A minibinder for a bacterial enoyl-CoA hydratase/carnithine racemase

Target sequence: MVAKGNKMENVTTRISTDKQTSGYWRVTLNHPPINTVDDQMYDEIFDLVEAIEAEPSLKVVTFESANPDFFLAHYGVGESTSRFGKPRWIEAATRLAQSSVLSIAVIRGRTRGGGSEFALACDLRFASREKAVFGQPEVGFGLIAGGGALARLPLLVGRSRAIEIALGGDDFDAEMAEKYGWINRAIPDAELDGLVANFVRRILSFDSQALNATKAILNQSGLPTQIALQSTQATFGGLLRSPAALQKMTKSRERGLGTAGEFELDLGRQIADL

Starting binder: GITLKELRRMIEFALEHYDFSEKTREQLRELLEKVNNSDDEDDVADLMAELREILAEADKEWDRENR

This is the structural model for those sequences.
């Protein structure tokens, strides 16, 4: 018998922070089996953002996954929904983007839905050319992207490509994501860590005041409004509790949603058959 | 259209995974019993209408608690 409940026992941390230097934190995301963003990870990300804000010497944070196939699979819709409909996720993402600290998502594997929305809240996205996959599949579940993608994607890729991504729901490889402007660079996998390490060293060598002022000015024209970010949460909540979304979620779970299998690996293609 | 089997699975999924009030959970359990006792696919439209009403009330409760 496999027991599934809303209560967690034997809870382990979802994220770990390696404070490489006073100016650089390396954060690892680790929630087996596929790095789904659950309520605990949501809380730990919020606490991390507060810690980032409280560290005046910090210049750079990188985020990576312990899972070779998933950066962040998506938010765990249908496993715990109480937190997604509340403003704290949008608040954490907003504070990260507005902070004086440079945030870099270092992406191998699938990065979708709420997981893609976390990556979009980071300042930079460097990705493995061979391994990274991106998507906003929410419409295939009868939902919308409620965690910021609809506000952030048009600023990066233009309205038309944002529509293709969000309404099409399909997966994109790293080279196409780079071509669209969704990510900064698609880098050969073997070179990714070295490129990131060199970039971090470069940032660490620069004056904090100059770095902070530059990011603050760039943010004036590059960030969505709070109203744009917050307006989607109520819509998402209403759709989540609709019969149509419930039907799609039920079928998805039966097909393997939430597990390390073919449904989750090829999600973009799979949602077309729900 | 949706079959009785599919409707059963939807209600079971909602009970397992959604964070509903105990009132809403009891309503869903009662509906599930009706679905389980039905052997006529013509019942599906009325049973779906009950489900829609239960979910709509739950959505209103969520909005009141989280505004």
């Amino acid at each position: 018998m496999v027991a599934k409940g809303n209560k967690m026992e034997n809870v382990t941390t979802r994220i770990s922070t390696d404070k490489q230097t006073s100016g650089y934190w390396r954060v690892t995301l680790n929630h087996p089996p596929i790095n789904t963003v659950d309520d605990q990870m949501y809380d730990e990300i919020f606490d991390l953002v507060e810690a980032i804000e409280a560290e005046p010497s910090l210049k750079v944070v990188t985020f990576e996954s312990a899972n070779p196939d998933f950066f962040l699979a998506h938010y765990g819709v249908g496993e715990s929904t109480s937190r997604f409909g509340k403003p704290r996720w949008i608040e954490a993402a907003t504070r990260l983007a507005q902070s004086s600290v440079l945030s870099i998502a270092v992406i191998r594997g699938r990065t979708r839905g709420g997981g893609s929305e976390f990556a979009l809240a980071c300042d930079l996205r460097f990705a493995s050319r061979e391994k990274a996959v991106f998507g906003q599949p929410e419409v295939g579940f009868g939902l919308i992207a409620g965690g910021g993608a609809l506000a952030r994607l048009p600023l990066l890729v233009g309205r038309s490509r944002a529509i293709e991504i969000a309404l099409g729901g399909d997966d994109f490889d790293a080279e196409m994501a780079e071509k669209y402007g969704w990510i900064n660079r698609a880098i050969p996998d073997a070179e990714l860590d070295g490129l990131v390490a060199n970039f971090v060293r470069r940032i660490l060598s620069f004056d904090s005041q100059a770095l902070n002022a530059t990011k603050a000015i760039l943010n004036q024209s590059g960030l969505p409004t709070q109203i744009a970010l917050q307006s989607t949460q109520a819509t998402f909540g209403g759709l989540l509790r609709s019969p149509a979304a419930l039907q799609k979620m039920t079928k998805s779970r039966e097909r393997g949603l939430g597990t390390a299998g073919e449904f989750e690996l090829d999600l973009g293609r799979q949602i077309a058959d729900l | 259209g949706i079959t009785l089997k599919e409707l059963r699975r939807m209600i079971e999924f909602a009970l397992e995974h959604y964070d509903f009030s105990e009132k809403t959970r009891e309503q869903l359990r009662e509906l599930l019993e009706k679905v389980n006792n039905s052997d006529d696919e013509d019942d599906v439209a009325d049973l779906m209408a009950e489900l829609r009403e239960i979910l709509a009330e739950a959505d209103k409760e969520w909005d009141r608690e989280n505004r």

All structures and all changes in binding described here were predicted by computation, and none was checked by experiment.

1. E16R/R52Y was disfavored by the calculation relative to the starting design. In the starting binder, Glu16 on helix 1 only grazed target Lys4, while Arg52 on helix 3 lay against target Pro243. The candidate could not be placed on the target with confidence, so its new contacts were unknown. Either the charge reversal at 16 or the exchange of a flexible side chain for a rigid ring at 52 could have been responsible. The starting design was kept.

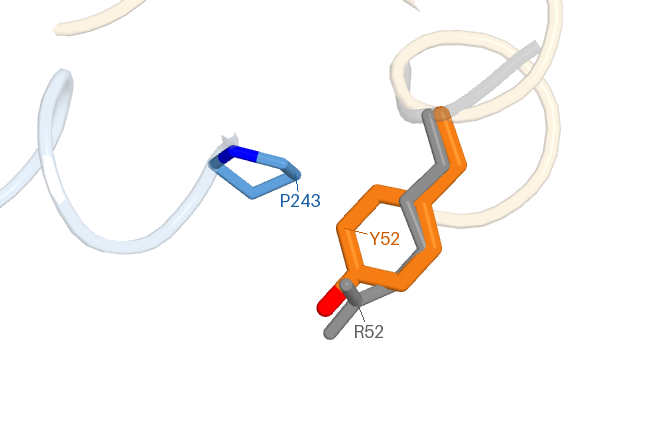
The R52Y edit beside target Pro243, with the old side chain in gray, the new one in orange and target residues in blue. Only one of the repeated predictions is pictured each time, with dashes for its possible hydrogen bonds; the text counts only contacts that most of the models share.

2. The calculation strongly disfavored I2L/R9M/A14I/L55Y, and it was dropped. Binder Ile2, near the N terminus, had touched target Gln247, and Arg9 on helix 1 had formed a salt bridge with target Glu254. Binder Ala14 and Leu55 had rested on target Leu246 and Pro243, respectively. Again no reliable bound structure emerged. Larger side chains at 14 and 55 may have crowded this nonpolar patch, but the effects of the four edits could not be separated.

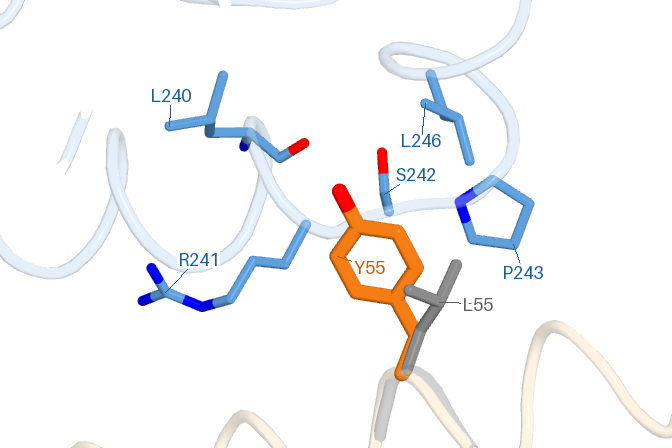
L55Y, with the candidate overlaid on the earlier design's pose, near target Leu240, Arg241, Ser242, Pro243 and Leu246.

3. R9S/D59N was favored by the calculation and became the best design so far. Binder Ser9 replaced the salt bridge to target Glu254 with a hydrogen bond. On helix 3, Asp59 had been paired with target Arg241, whereas the neutral Asn59 settled against target Gly238. Binder Trp62 gained contact with target Ala234 and Gly237, and binder His17 traded packing against target Gly78 for a hydrogen bond to the backbone of target Val77. Binder Tyr18 lost contact with Arg241. Giving up salt bridges can be affordable, since exposed charges are already well solvated, and here a closer fit of helix 3 may have outweighed the loss.

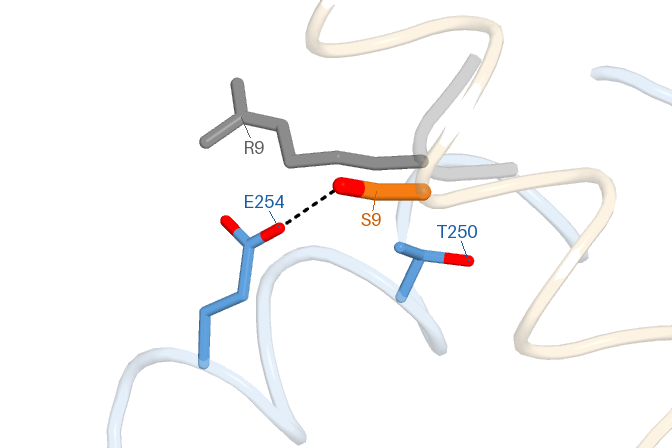
The R9S edit with target Thr250 and Glu254.

4. N59D, which restored the aspartate while keeping Ser9, was disfavored by the calculation. Binder Asp59 only brushed target Gly237, Gly238 and Arg241, and the original salt bridge did not return. Binder His17 slipped back against target Gly78, both it and Tyr18 lost their contacts with target Val77, and binder Met10 left target Thr250. This single edit showed that the calculation preferred Asn at 59, perhaps because an amide is easier than a carboxylate to bury against a glycine-rich stretch of helix. Asn59 stayed.

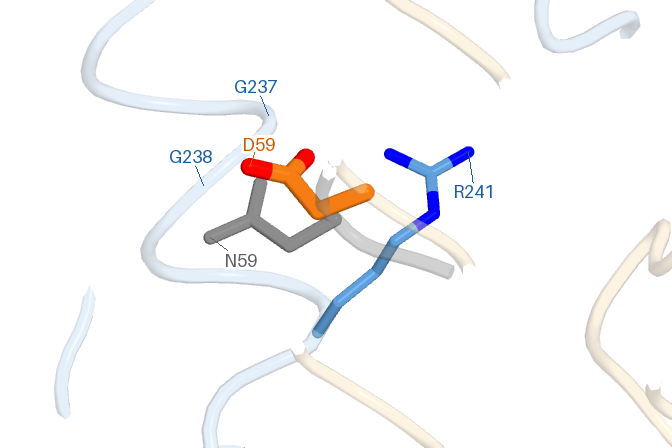
The N59D edit facing target Gly237, Gly238 and Arg241.

5. D19P/R52A was disfavored by the calculation and set aside. Binder Asp19, in the loop after helix 1, had made only marginal contact with target Arg241, and Pro19 made no lasting contact. Shortening binder Arg52 to alanine removed most of its packing against target Pro243. Binder His17 and Tyr18 also shifted from target Val77 toward Gly78 and Arg241, respectively. The long aliphatic stem of arginine can cover a proline ring, so its removal was a plausible cost, although this pair did not isolate it.

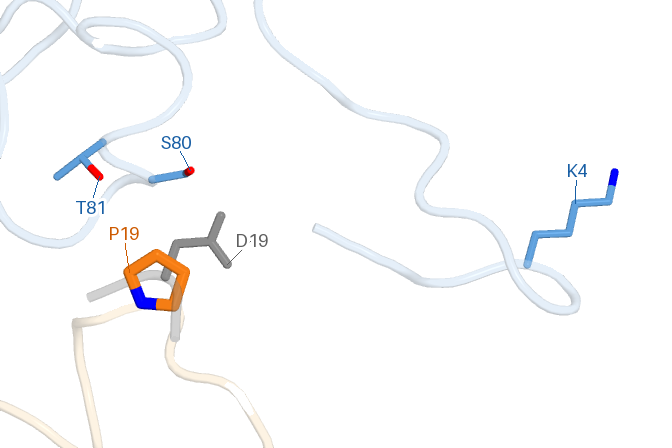
The D19P edit, shown with target Lys4, Ser80 and Thr81.

6. With D63S, the calculation was essentially indifferent. Neither aspartate nor serine at this position late in binder helix 3 held a stable contact with the target, so removing the charge had little to act on. The best design so far kept Asp63.

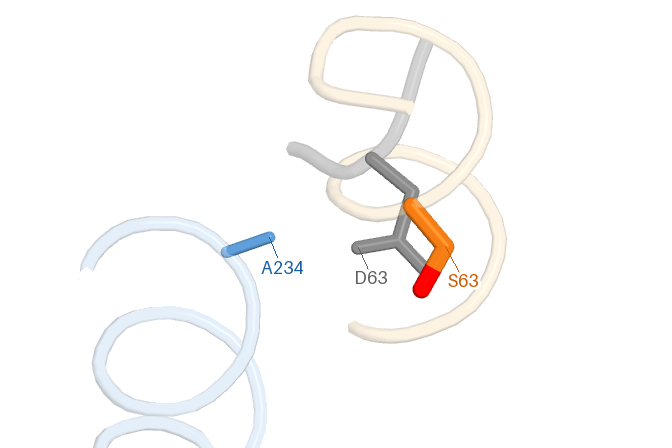
The D63S edit near target Ala234.

7. The calculation disfavored M48L, so the methionine was retained. Met48 on binder helix 3 had just reached target Pro243, and the shorter, branched leucine did not stay in touch with the target. The hydrogen bond from binder His17 to the target Val77 backbone also disappeared. So faint a direct contact hardly explained the result, and an indirect effect on how the binder's helices sat was possible.

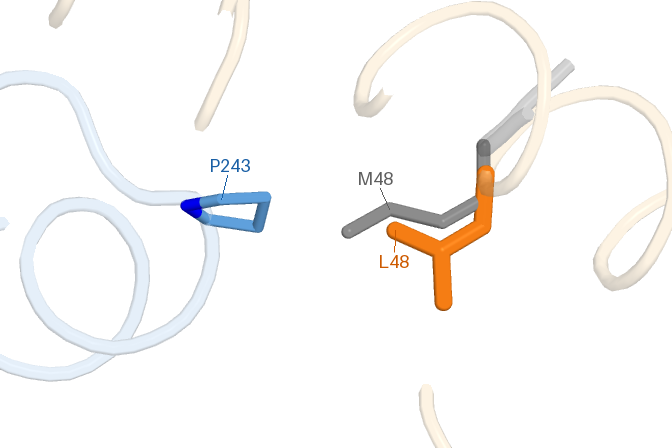
The M48L edit beside target Pro243.

8. H17Y was favored by the calculation and was carried forward. At the end of binder helix 1, His17 had hydrogen-bonded to the target Val77 backbone and to target Arg253. Tyr17 gave up these bonds and instead lay against target Gly78 and Arg253. A tyrosine ring offers a broad face to an arginine side chain, and that packing was probably worth more than hydrogen bonds for which water could compete.

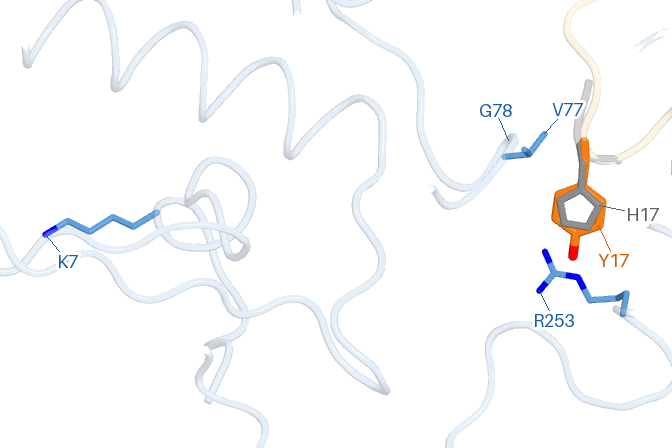
The H17Y edit among target Lys7, Val77, Gly78 and Arg253.

9. A14G/D19P/T24I/D63Q, too, was favored by the calculation, and all four edits entered the best design so far. Removing the methyl group at binder position 14 weakened contact with target Leu246. Pro19, like the aspartate before it, only skimmed target Arg241. Position 24 on helix 2 stayed clear of the target, while Gln63 came lightly against target Ala234 and Gly238. Binder Ser9 lost its hydrogen bond to target Glu254. These contacts did not account for the gain. Proline may have stiffened the loop, or glycine may have let helix 1 approach more closely, but no edit could be credited alone. Since D19P had also appeared in candidate 5, that earlier result was no reason to rule it out.

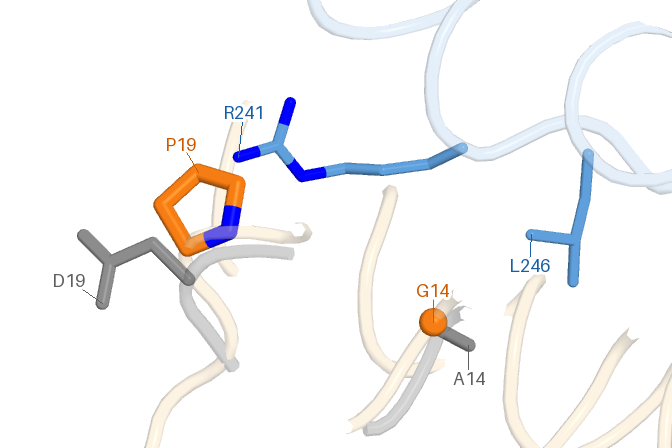
The A14G and D19P edits with target Arg241 and Leu246.

10. E16Q/Y17M/P19Y/R52F was disfavored by the calculation and went no further. Binder Gln16 gained a glancing contact with target Arg253, but Met17 lay against target Gly78 instead of covering Arg253 as the tyrosine had. Binder Tyr19 made a backbone hydrogen bond to target Arg241, Phe52 preserved the packing against target Pro243, and Tyr18 picked up target Val77. The added contacts were not enough. Loss of the ring at 17 was a reasonable suspect, consistent with candidate 8, though other edits accompanied it.

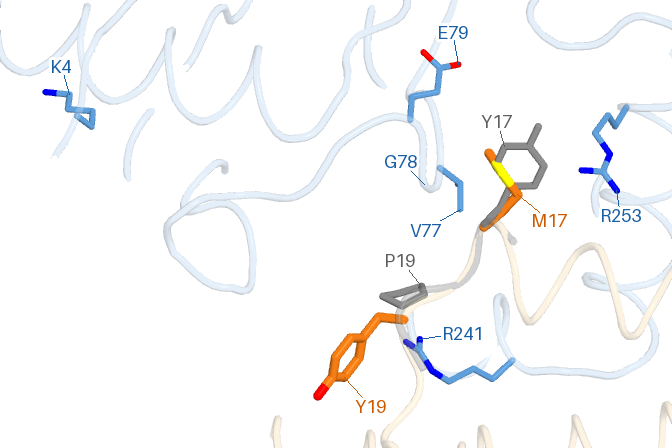
The Y17M and P19Y edits with target Lys4, Val77, Gly78, Glu79, Arg241 and Arg253.

11. The calculation disfavored Y18F, which removed only a hydroxyl group. Tyr18, in the binder loop, had hydrogen-bonded to the backbone of target Leu240 while lying against Leu240 and Leu246. Phe18 lost the bond but kept the packing and extended it to target Val77 and Met249. Binder Pro19 gained contact with target Leu240 and a backbone hydrogen bond to Arg241, while binder Leu55 lost target Leu246. The hydroxyl probably anchored the ring and satisfied a sheltered backbone group, which extra nonpolar contact could not do. Tyr18 was kept.

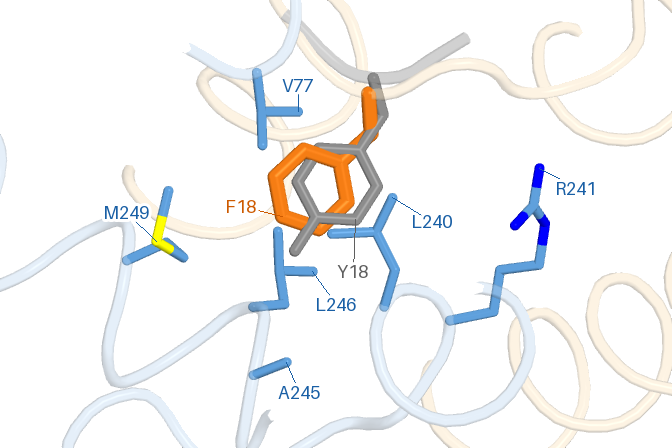
The Y18F edit among target Val77, Leu240, Arg241, Ala245, Leu246 and Met249.

12. I2N/G14V was heavily disfavored by the calculation and was discarded. Binder position 2 barely reached target Gln247 with either side chain. Val14 pressed against target Leu246 more fully than glycine had, but its neighbors rearranged: binder Tyr18 lost Leu246, and binder Phe13 moved onto it from target Thr250. Binder Phe20 gained contact with target Arg241. A beta-branched residue at 14 may have wedged the aromatic side chains out of place. This fitted candidate 2, which carried Ile14, although neither candidate tested the position alone.

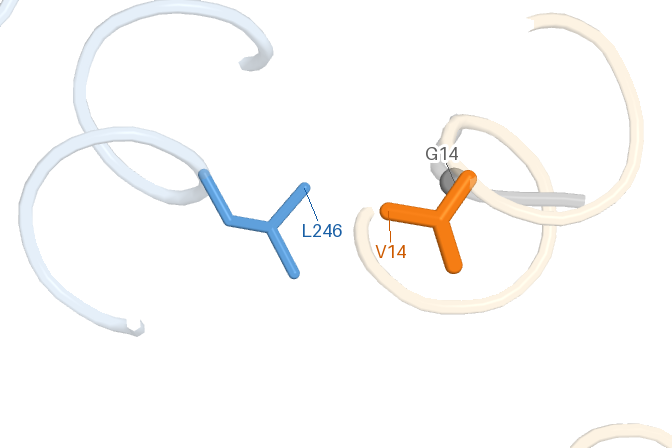
The G14V edit against target Leu246.

13. The calculation came down strongly against F13L/L55E/A58K/W62F, and none of these edits was adopted. Binder Phe13 had covered target Met249, Thr250 and Arg253. On helix 3, Leu55 had contacted target Arg241, Pro243 and Leu246, and Ala58 had sat against Arg241. Binder Trp62 had spanned target Lys86, Ala234, Gly237 and Arg241 and hydrogen-bonded to the Ala234 backbone. No dependable complex was predicted for the candidate. It shrank two aromatic residues, removed the indole donor, put a charge at a nonpolar contact and placed lysine next to an arginine, any of which could have hurt.

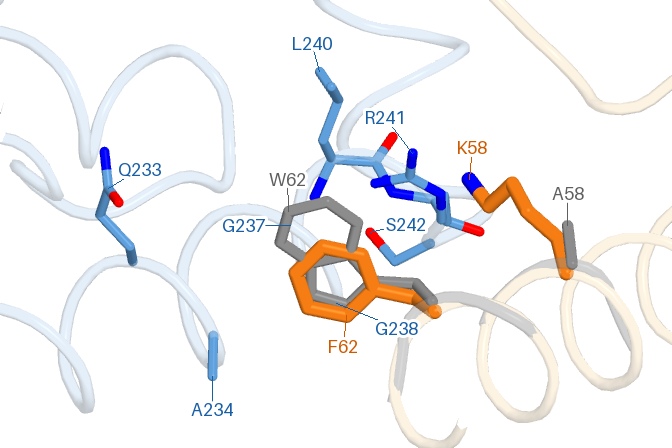
W62F and A58K, with the candidate overlaid on the earlier design's pose, near target Gln233, Ala234, Gly237, Gly238, Leu240, Arg241 and Ser242.

14. F20H was disfavored by the calculation, leaving Phe20 in place. Both rings at this binder loop position made only slight contact with target Arg241. Binder Tyr18 gained target Val77, and binder Pro19 gained a backbone hydrogen bond to Arg241, so the contacts offered no clear explanation. Phenylalanine may have supported the loop from within the binder better than the more polar histidine.

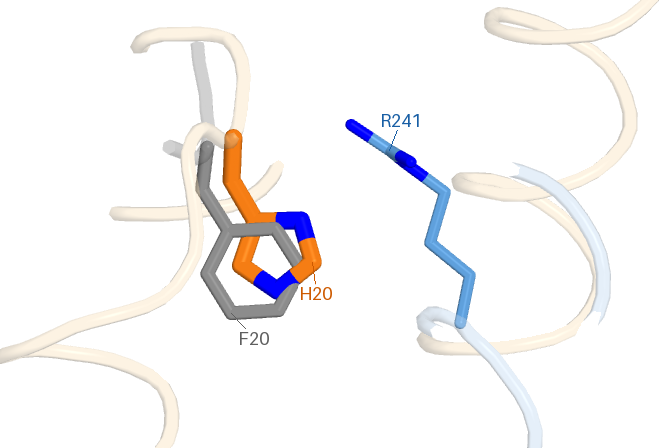
The F20H edit near target Arg241.

The best design overall was candidate 9, which differed from the start by R9S/A14G/H17Y/D19P/T24I/D59N/D63Q. The calculation favored it over the starting design by a wide margin and modelled its interface with confidence.

Final binder: GITLKELRSMIEFGLEYYPFSEKIREQLRELLEKVNNSDDEDDVADLMAELREILAEANKEWQRENR

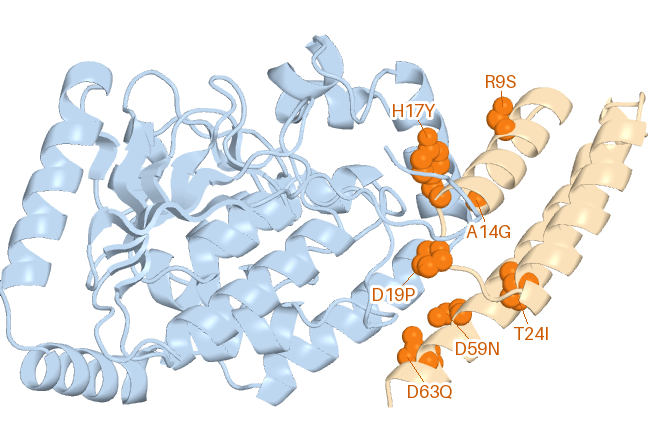
The final complex, with the target in pale blue, the binder in pale orange and the side chains that differ from the start as orange spheres.

Taken together, the predictions favored close nonpolar and aromatic packing over the target's helical surface from Ala234 to Arg253. On binder helix 1, Met10 covered target Leu246 and Gln247, Phe13 covered Met249, Thr250 and Arg253, and Tyr17 added a ring against Arg253. The following loop called for Tyr18, with its hydroxyl bonded to the target Leu240 backbone. On binder helix 3, the favored design placed the long Arg52 and nonpolar Leu55 around target Pro243, the small Ala58 against Arg241, neutral Asn59 against Gly238, and Trp62 across Ala234 and Gly237.

Single edits supported Tyr17, Tyr18 and Asn59, along with the peripheral Phe20 and Met48, while the other preferences rested on contacts and combined edits. The predictions argued against aspartate at binder position 59 and against removing the Tyr18 hydroxyl. Less directly, they warned against branched bulk at 14, charges at 55 and 58, and smaller side chains at 13, 52 and 62. Neither the starting salt bridges nor extra contacts guaranteed stronger predicted binding.